The target was small ribosomal subunit protein bS6 from Gammaproteobacteria.

Target sequence: MRHYEIVFMVHPDQSEQVPGMIERYTGILTQDGGTIHRLEDWGRRQLAYPINKLHKAHYVLVNVEATAEAVEELETAFRFNDVVLRNLVMRTKDAVTEQSPMAKEERREKRDEKPFEKPAEKPVAAVEETAAPAPVEEGDK

Starting nanobody, numbered sequentially along its chain: QLQLVESGGGLVQAGGSMRLSCAASRDIITYILGWHRQAPGKQRELVAKIFRERIQYADSVKGRFTISRDNTKNTVYLQMNSLKVEDTAVYYCAAREVFERELYWGQGTQVTVSS

Folding the sequences together gives this model.
């Protein structure tokens, strides 16, 4: 069993299908004993750039502990469903509990919540992509 | 498309605290948000980033800095405690939509830690 964070993007005109898609996809993820740790339906959101002339998409986030085989089956299901515009499947460390501080920040008192590890290339793809291009000019290069 | 405006910087004594804010021009729930800094004569470096509840800090700030976000206000924060002279830098807010490659930057805010 491995930990995954999955984000997928559904055609905005098909938002009514999302509850059923969630049931089907979580069924795929759990059929071999997987566990859904978090599921968030973010609804329709404005896109940063149009996709196929669409300006919005319906986003869903899932954190799961599942077999690689179940995740491969899910990725196949995404590929064959034209209503799923994009998906991102990231394998994360099972240090999910180590991100316990959460976005809400310890209440002001600087709690010594556990710092997240620096080498988290997998949990959030943005680290690898976002850090590379922009800041290089200022570092005396 | 996405605009970021930092605030909260200034002069602070070593050992002190300061909170930076970054207001976004649209909702940020699908964005990975972060703070970077550039000290004089150094390269811009990641300080902290946050996506949902997943947070990553640079080793140099772990235990002293806390990143947080308020999606209802479209704002990300950096609480900086136990500041050191080495923390003196221009701090930049950065954001990237989870499916895109483009990184949006704020204009930066100066933080100066005096001994």
């Amino acid at each position: 069993m491995r930990h995954y964070e999955i984000v997928f993007m559904v055609h905005p005109d098909q938002s009514e299908q999302v509850p059923g898609m969630i049931e089907r996809y979580t069924g795929i993820l759990t059929q071999d004993g997987g566990t859904i740790h978090r599921l968030e339906d973010w609804g329709r959101r404005q896109l940063a750039y149009p996709i196929n002339k669409l300006h919005k998409a319906h986003y869903v986030l899932v954190n799961v502990e599942a077999t690689a085989e179940a995740v491969e089956e899910l990725e196949t299901a995404f590929r064959f469903n034209d209503v799923v515009l994009r998906n991102l499947v990231m394998r994360t460390k099972d240090a999910v509990t180590e991100q316990s501080p959460m976005a809400k920040e310890e209440r002001r008192e600087k709690r010594d919540e556990k710092p997240f590890e620096k080498p988290a290339e997998k949990p959030v793809a943005a680290v690898e992509e976002t850090a590379a291009p922009a800041p290089v000019e200022e570092g005396d290069k | 498309q996405l605009q970021l405006v930092e605030s909260g910087g200034g002069l602070v004594q070593a050992g002190g605290s300061m909170r930076l804010s970054c207001a976004a021009s649209r909702d940020i729930i699908t964005y990975i948000l972060g703070w970077h800094r550039q000290a004089p004569g150094k390269q811009r470096e990641l300080v902290a980033k946050i996506f949902r509840e997943r947070i990553q800090y640079a080793d140099s700030v772990k235990g002293r800095f806390t990143i947080s976000r308020d999606n209802t206000k479209n704002t990300v924060y950096l609480q900086m405690n136990s500041l050191k002279v080495e923390d003196t830098a221009v701090y930049y807010c950065a954001a990237r939509e989870v499916f895109e490659r483009e990184l949006y930057w704020g204009q930066g805010t100066q933080v100066t830690v005096s001994s």

All structures and outcomes described here were computed from predicted interfaces, and none was measured.

The first mutant carried Ile55Thr in the binder's CDR2, which was predicted to render it more potent at binding the target. The starting design could not be placed reliably on bS6, whereas this mutant could. Thr55 itself made no consistent contact, so the contacts did not explain the gain. The mutant became the reference, the best design so far and the basis for further edits.

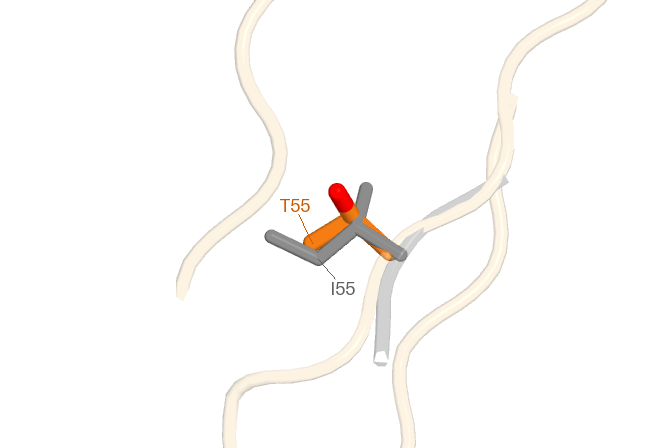
Ile55Thr is shown with the old side chain in gray and the new in orange, and no target residue (blue in the close-ups) is near enough to be drawn. Dashes in these pictures mark polar contacts in a single prediction; a bond that most other predictions lack is treated as absent in the text.

All told, the Phe99Tyr mutant, altered in CDR3, was predicted to bind far more weakly than the reference. Phe99 had nestled among the target's Val7, Met9, Tyr59, Arg86, Asn87 and Leu88, all on strands. With tyrosine there, no reliable complex emerged. The added hydroxyl probably lacked room or a hydrogen-bonding partner in this largely nonpolar patch. Phe99 stayed.

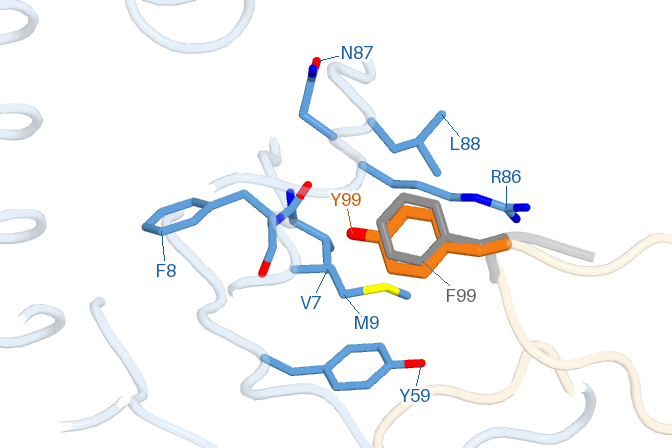
Phe99Tyr is shown among target residues including Val7, Met9, Tyr59 and Leu88.

Had Ile29Lys been adopted in CDR1, the target would have been held far more weakly, according to the prediction. Ile29 had rested against the target's Trp42 and Arg45, and the lysine mutant had no well-defined placement. A positive charge beside Arg45, together with the loss of a branched hydrophobic group against Trp42, was a plausible cause. The reference was unchanged.

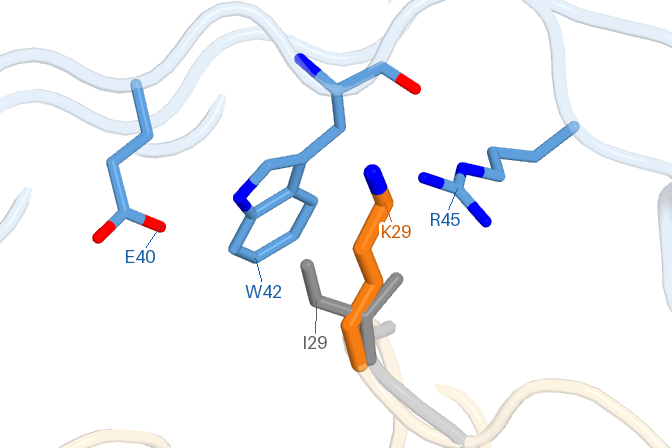
Ile29Lys is shown beside the target's Glu40, Trp42 and Arg45.

Ile29Asn rendered the binder far less potent in the prediction and was set aside. The packing against the target's Trp42 and Arg45 again gave way to an uncertain complex. Because asparagine is neutral, charge repulsion could not account for both results at this position, and lost hydrophobic contact was the likelier common cause.

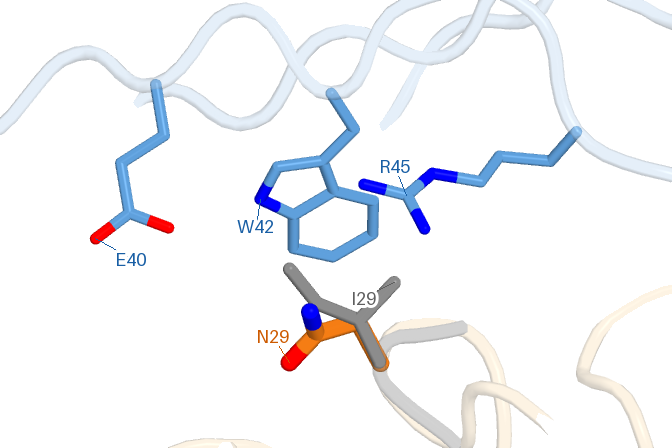
Ile29Asn is shown with target residues Glu40, Trp42 and Arg45.

Overall, the Val98Trp mutant in CDR3 was computed to bind far more weakly. Val98 had only grazed the target's Tyr59 and Leu88, yet with tryptophan the binder could not be positioned with confidence. Light contact need not mean spare room, and the large indole may have crowded the target or displaced the neighboring Phe99 of the binder. Valine was retained.

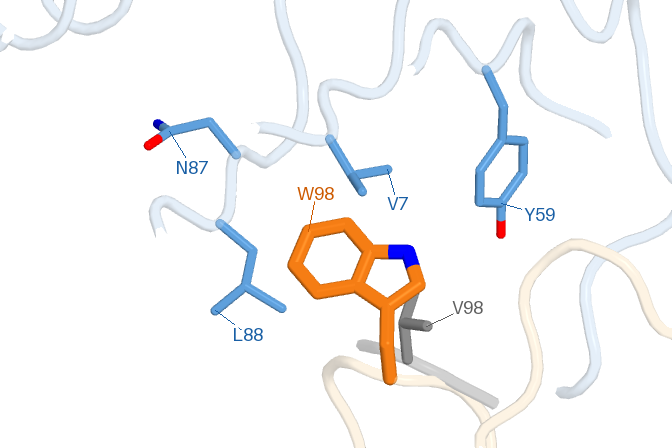
Val98Trp is shown near the target's Val7, Tyr59, Asn87 and Leu88.

With Ile29Glu in place, the target was expected to be held far more weakly. Glutamate might in principle have paired with the target's Arg45, but no dependable arrangement replaced the isoleucine's packing on that residue and Trp42. Positive, neutral and negative polar side chains had now all fared badly, which suggested a need for nonpolar surface here. The reference kept Ile29.

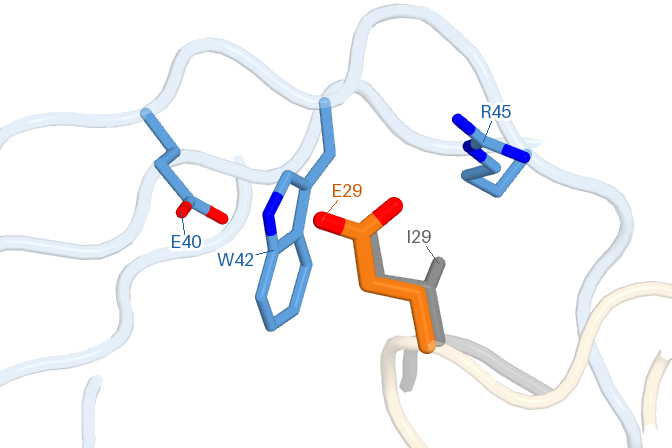
Ile29Glu is shown next to Glu40, Trp42 and Arg45 of the target.

Glu102Asp, in CDR3, left the binder's predicted potency about the same. Glu102 had hydrogen-bonded to the target's Tyr49 and packed against it, while the shorter aspartate made no lasting contact and the binder sat differently. Either that interaction contributed little or the new arrangement made up for it. The edit was not carried forward.

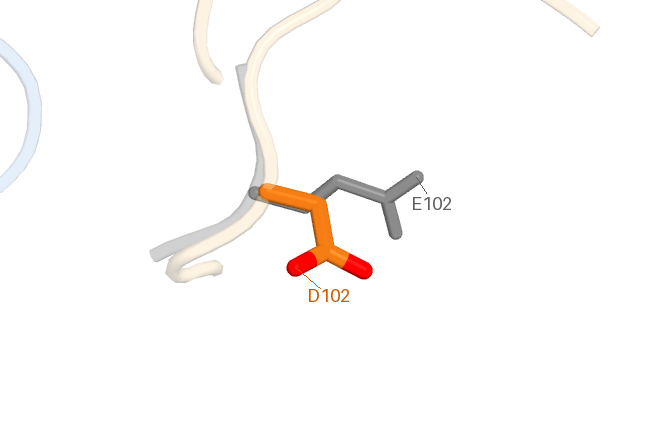
Glu102Asp is shown with no target residue close enough to be drawn.

All told, the Glu53Ile mutant in CDR2 was predicted to bind more strongly. Glu53 had formed a salt bridge with the target's Arg38. In a different binding pose, Ile53 lay against both Arg38 and the target's Val96. An exposed salt bridge often yields little because both charges must shed water, so nonpolar packing may have been the better bargain. This mutant became the reference.

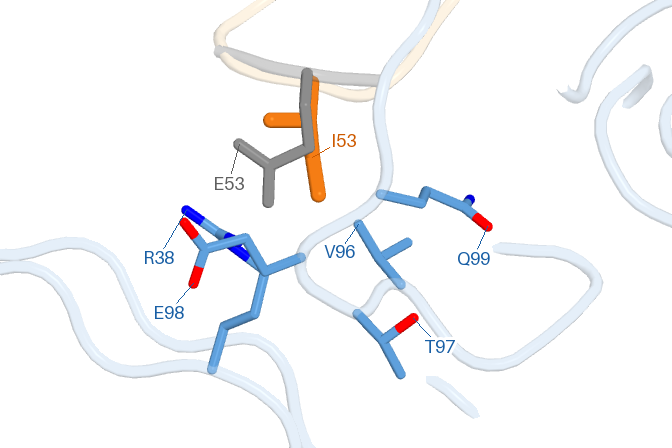
Glu53Ile is shown with the target's Arg38 and its loop from Val96 to Gln99.

Once Gln56Glu was introduced in CDR2, the modelled target was held more tightly. Gln56 had just brushed the target's Glu109, whereas Glu56 had no regular partner and the binder shifted. No direct contact accounted for the improvement. The edit joined Thr55 and Ile53 in the reference.

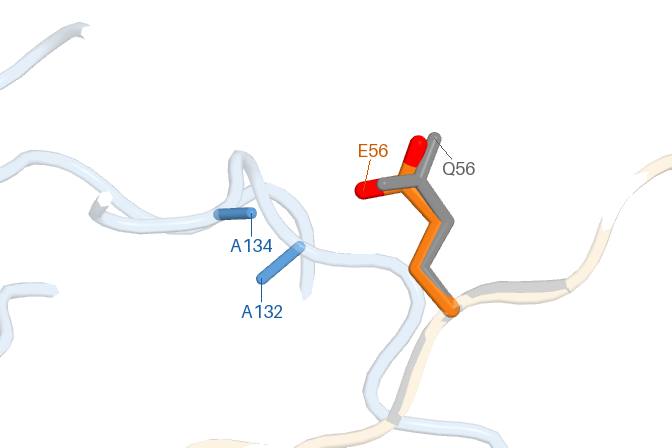
Gln56Glu is shown with target residues Ala132 and Ala134.

Thr30Phe, in CDR1, was predicted to render the binder far less potent. Thr30 had fitted against the target's Trp42, Arg45 and Tyr59, and the mutant yielded no trustworthy complex. Aromatic neighbors can favor another ring, but a space suited to threonine was probably too small for one. Thr30 remained.

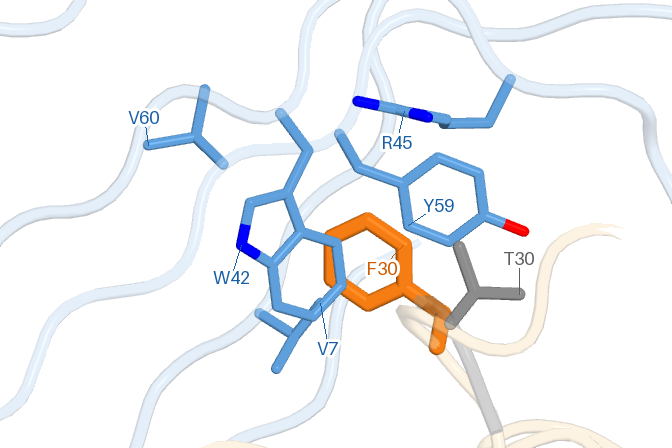
Thr30Phe is shown among target residues including Trp42, Arg45 and Tyr59.

Taken as a whole, the mutant combining Thr30Pro and Ile53Gly was computed to bind far more weakly. In the reference, Thr30 met the target's Trp42, Arg45 and Tyr59, and Ile53 met its Arg38, Val96 and Glu98. The double mutant found no settled position. Proline restricts the backbone, while glycine loosens it and offers no side chain for packing, so either edit or both could have been responsible. Neither was kept.

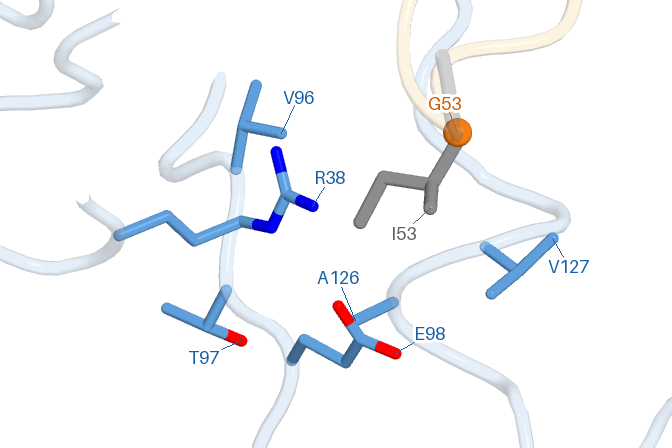
The Ile53Gly edit is shown with target residues including Arg38, Val96 and Glu98.

With Arg52Tyr in CDR2, the target was expected to be held more tightly. Arg52 had made a salt bridge to the target's Glu40 and leaned on its Trp42. Tyr52 hydrogen-bonded to Glu40 and packed against both residues, although the binder shifted and its Ile53 lost contact with the target's Glu98. The ring may have offered better packing while its hydroxyl preserved a polar link. This mutant became the reference.

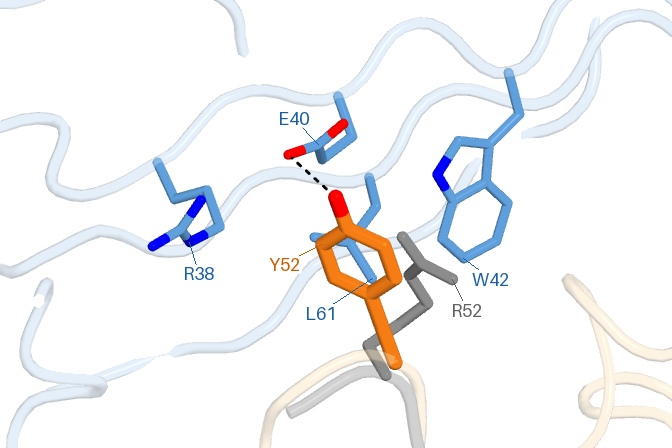
Arg52Tyr is shown beside the target's Arg38, Glu40, Trp42 and Leu61.

Tyr52Ala and Glu102Pro together rendered the binder more potent in the prediction. Ala52 gave up the tyrosine's hydrogen bond and packing, and only skimmed the target's Arg38, Trp42 and Leu61. In CDR3, Pro102 lay against the target's Tyr49, to which glutamate had hydrogen-bonded. The binder took a different pose, perhaps allowed by a smaller side chain in one loop or a stiffer backbone in the other. Neither edit could be credited alone, and both entered the reference.

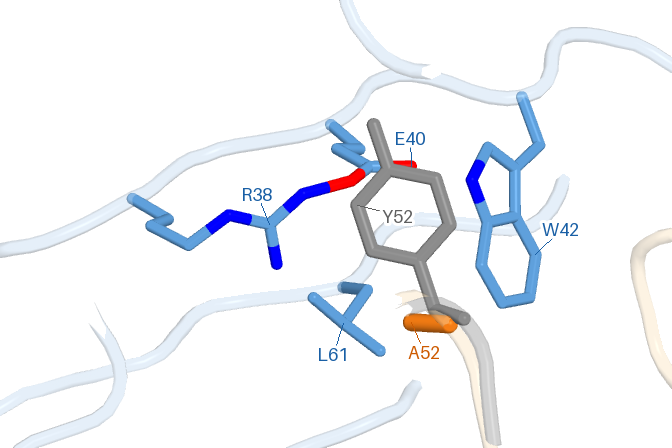
The Tyr52Ala edit is shown with Arg38, Glu40, Trp42 and Leu61 of the target.

All told, the mutant with Ile32Asn in CDR1 and Arg54Asn in CDR2 was predicted to bind far more weakly. Arg54 had packed against the target's Glu5 and Thr92 and formed a salt bridge with Glu5, whereas Asn54 offered only a hydrogen bond to Glu5. Position 32 had no stable target contact in either form, though isoleucine may have supported the binder's own structure. The pose shifted, and the binder's Thr30, Phe51 and Glu97 lost their packing on the target's Arg45, Leu61 and Ala48, respectively. The effects of the two edits could not be separated, and both were dropped.

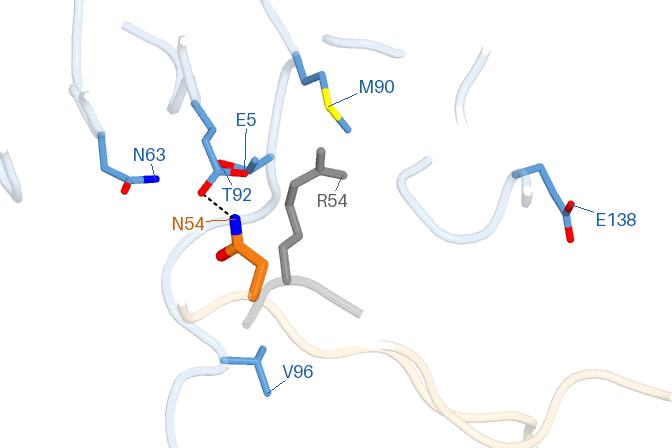
The Arg54Asn edit is shown with target residues including Glu5, Met90 and Thr92.

Had Phe99Asp been adopted in CDR3, the predicted hold on the target would have been far weaker. The ring had contacted the target's Val7, Met9, Tyr59, Arg86, Asn87 and Leu88, and with aspartate no convincing complex formed. A small charged group probably could neither fill this patch nor repay the cost of burial, even with Arg86 nearby. Phe99 was kept.

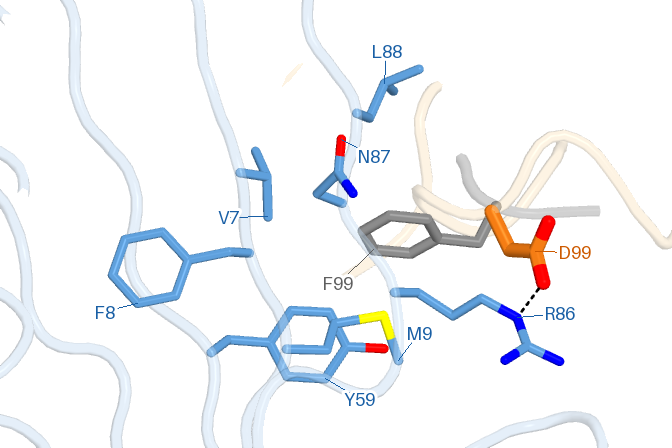
Phe99Asp is shown among target residues including Val7, Met9, Arg86 and Leu88.

The best design overall was therefore the reference carrying Arg52Ala, Glu53Ile, Ile55Thr, Gln56Glu and Glu102Pro relative to the start. It had a confidently modelled interface and was predicted to bind far more strongly than the starting nanobody.

Final sequence: QLQLVESGGGLVQAGGSMRLSCAASRDIITYILGWHRQAPGKQRELVAKIFAIRTEYADSVKGRFTISRDNTKNTVYLQMNSLKVEDTAVYYCAAREVFERPLYWGQGTQVTVSS

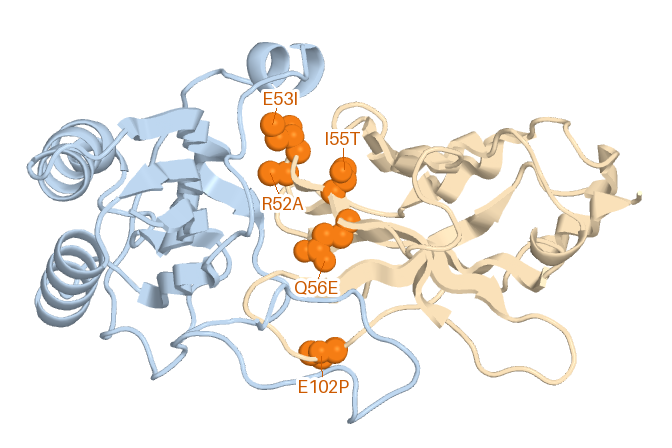
The final complex is shown with the target in pale blue, the binder in pale orange and the side chains that differ from the start as orange spheres.

For this target, the predictions favored closely fitted, largely nonpolar side chains against the strands. The binder's Phe99 covered the patch around the target's Val7, Met9 and Leu88, while hydrophobic Ile29 and small Thr30 met the target's Trp42 and Arg45. In CDR2, Phe51 lay against the target's Glu5, Val7, Trp42 and Leu61, and isoleucine at position 53 was preferred to a salt-bridging glutamate. Threonine at 55, glutamate at 56 and the pairing of Ala52 with Pro102 were also favored, for less evident reasons.

Around this core, the binder's Asp27, Arg54 and Glu100 formed salt bridges with the target's Arg45, Glu5 and Arg86, respectively. Its Glu97 and Tyr104 hydrogen-bonded to the target's Tyr59 and Tyr49, and framework Trp105 rested on the target's Pro133, although none of these contacts was tested in isolation. The predictions argued against polar or charged residues at binder position 29, a hydroxyl or negative charge at 99, and large aromatic rings at 30 or 98. They also disfavored Thr30Pro combined with Ile53Gly, and Ile32Asn combined with Arg54Asn.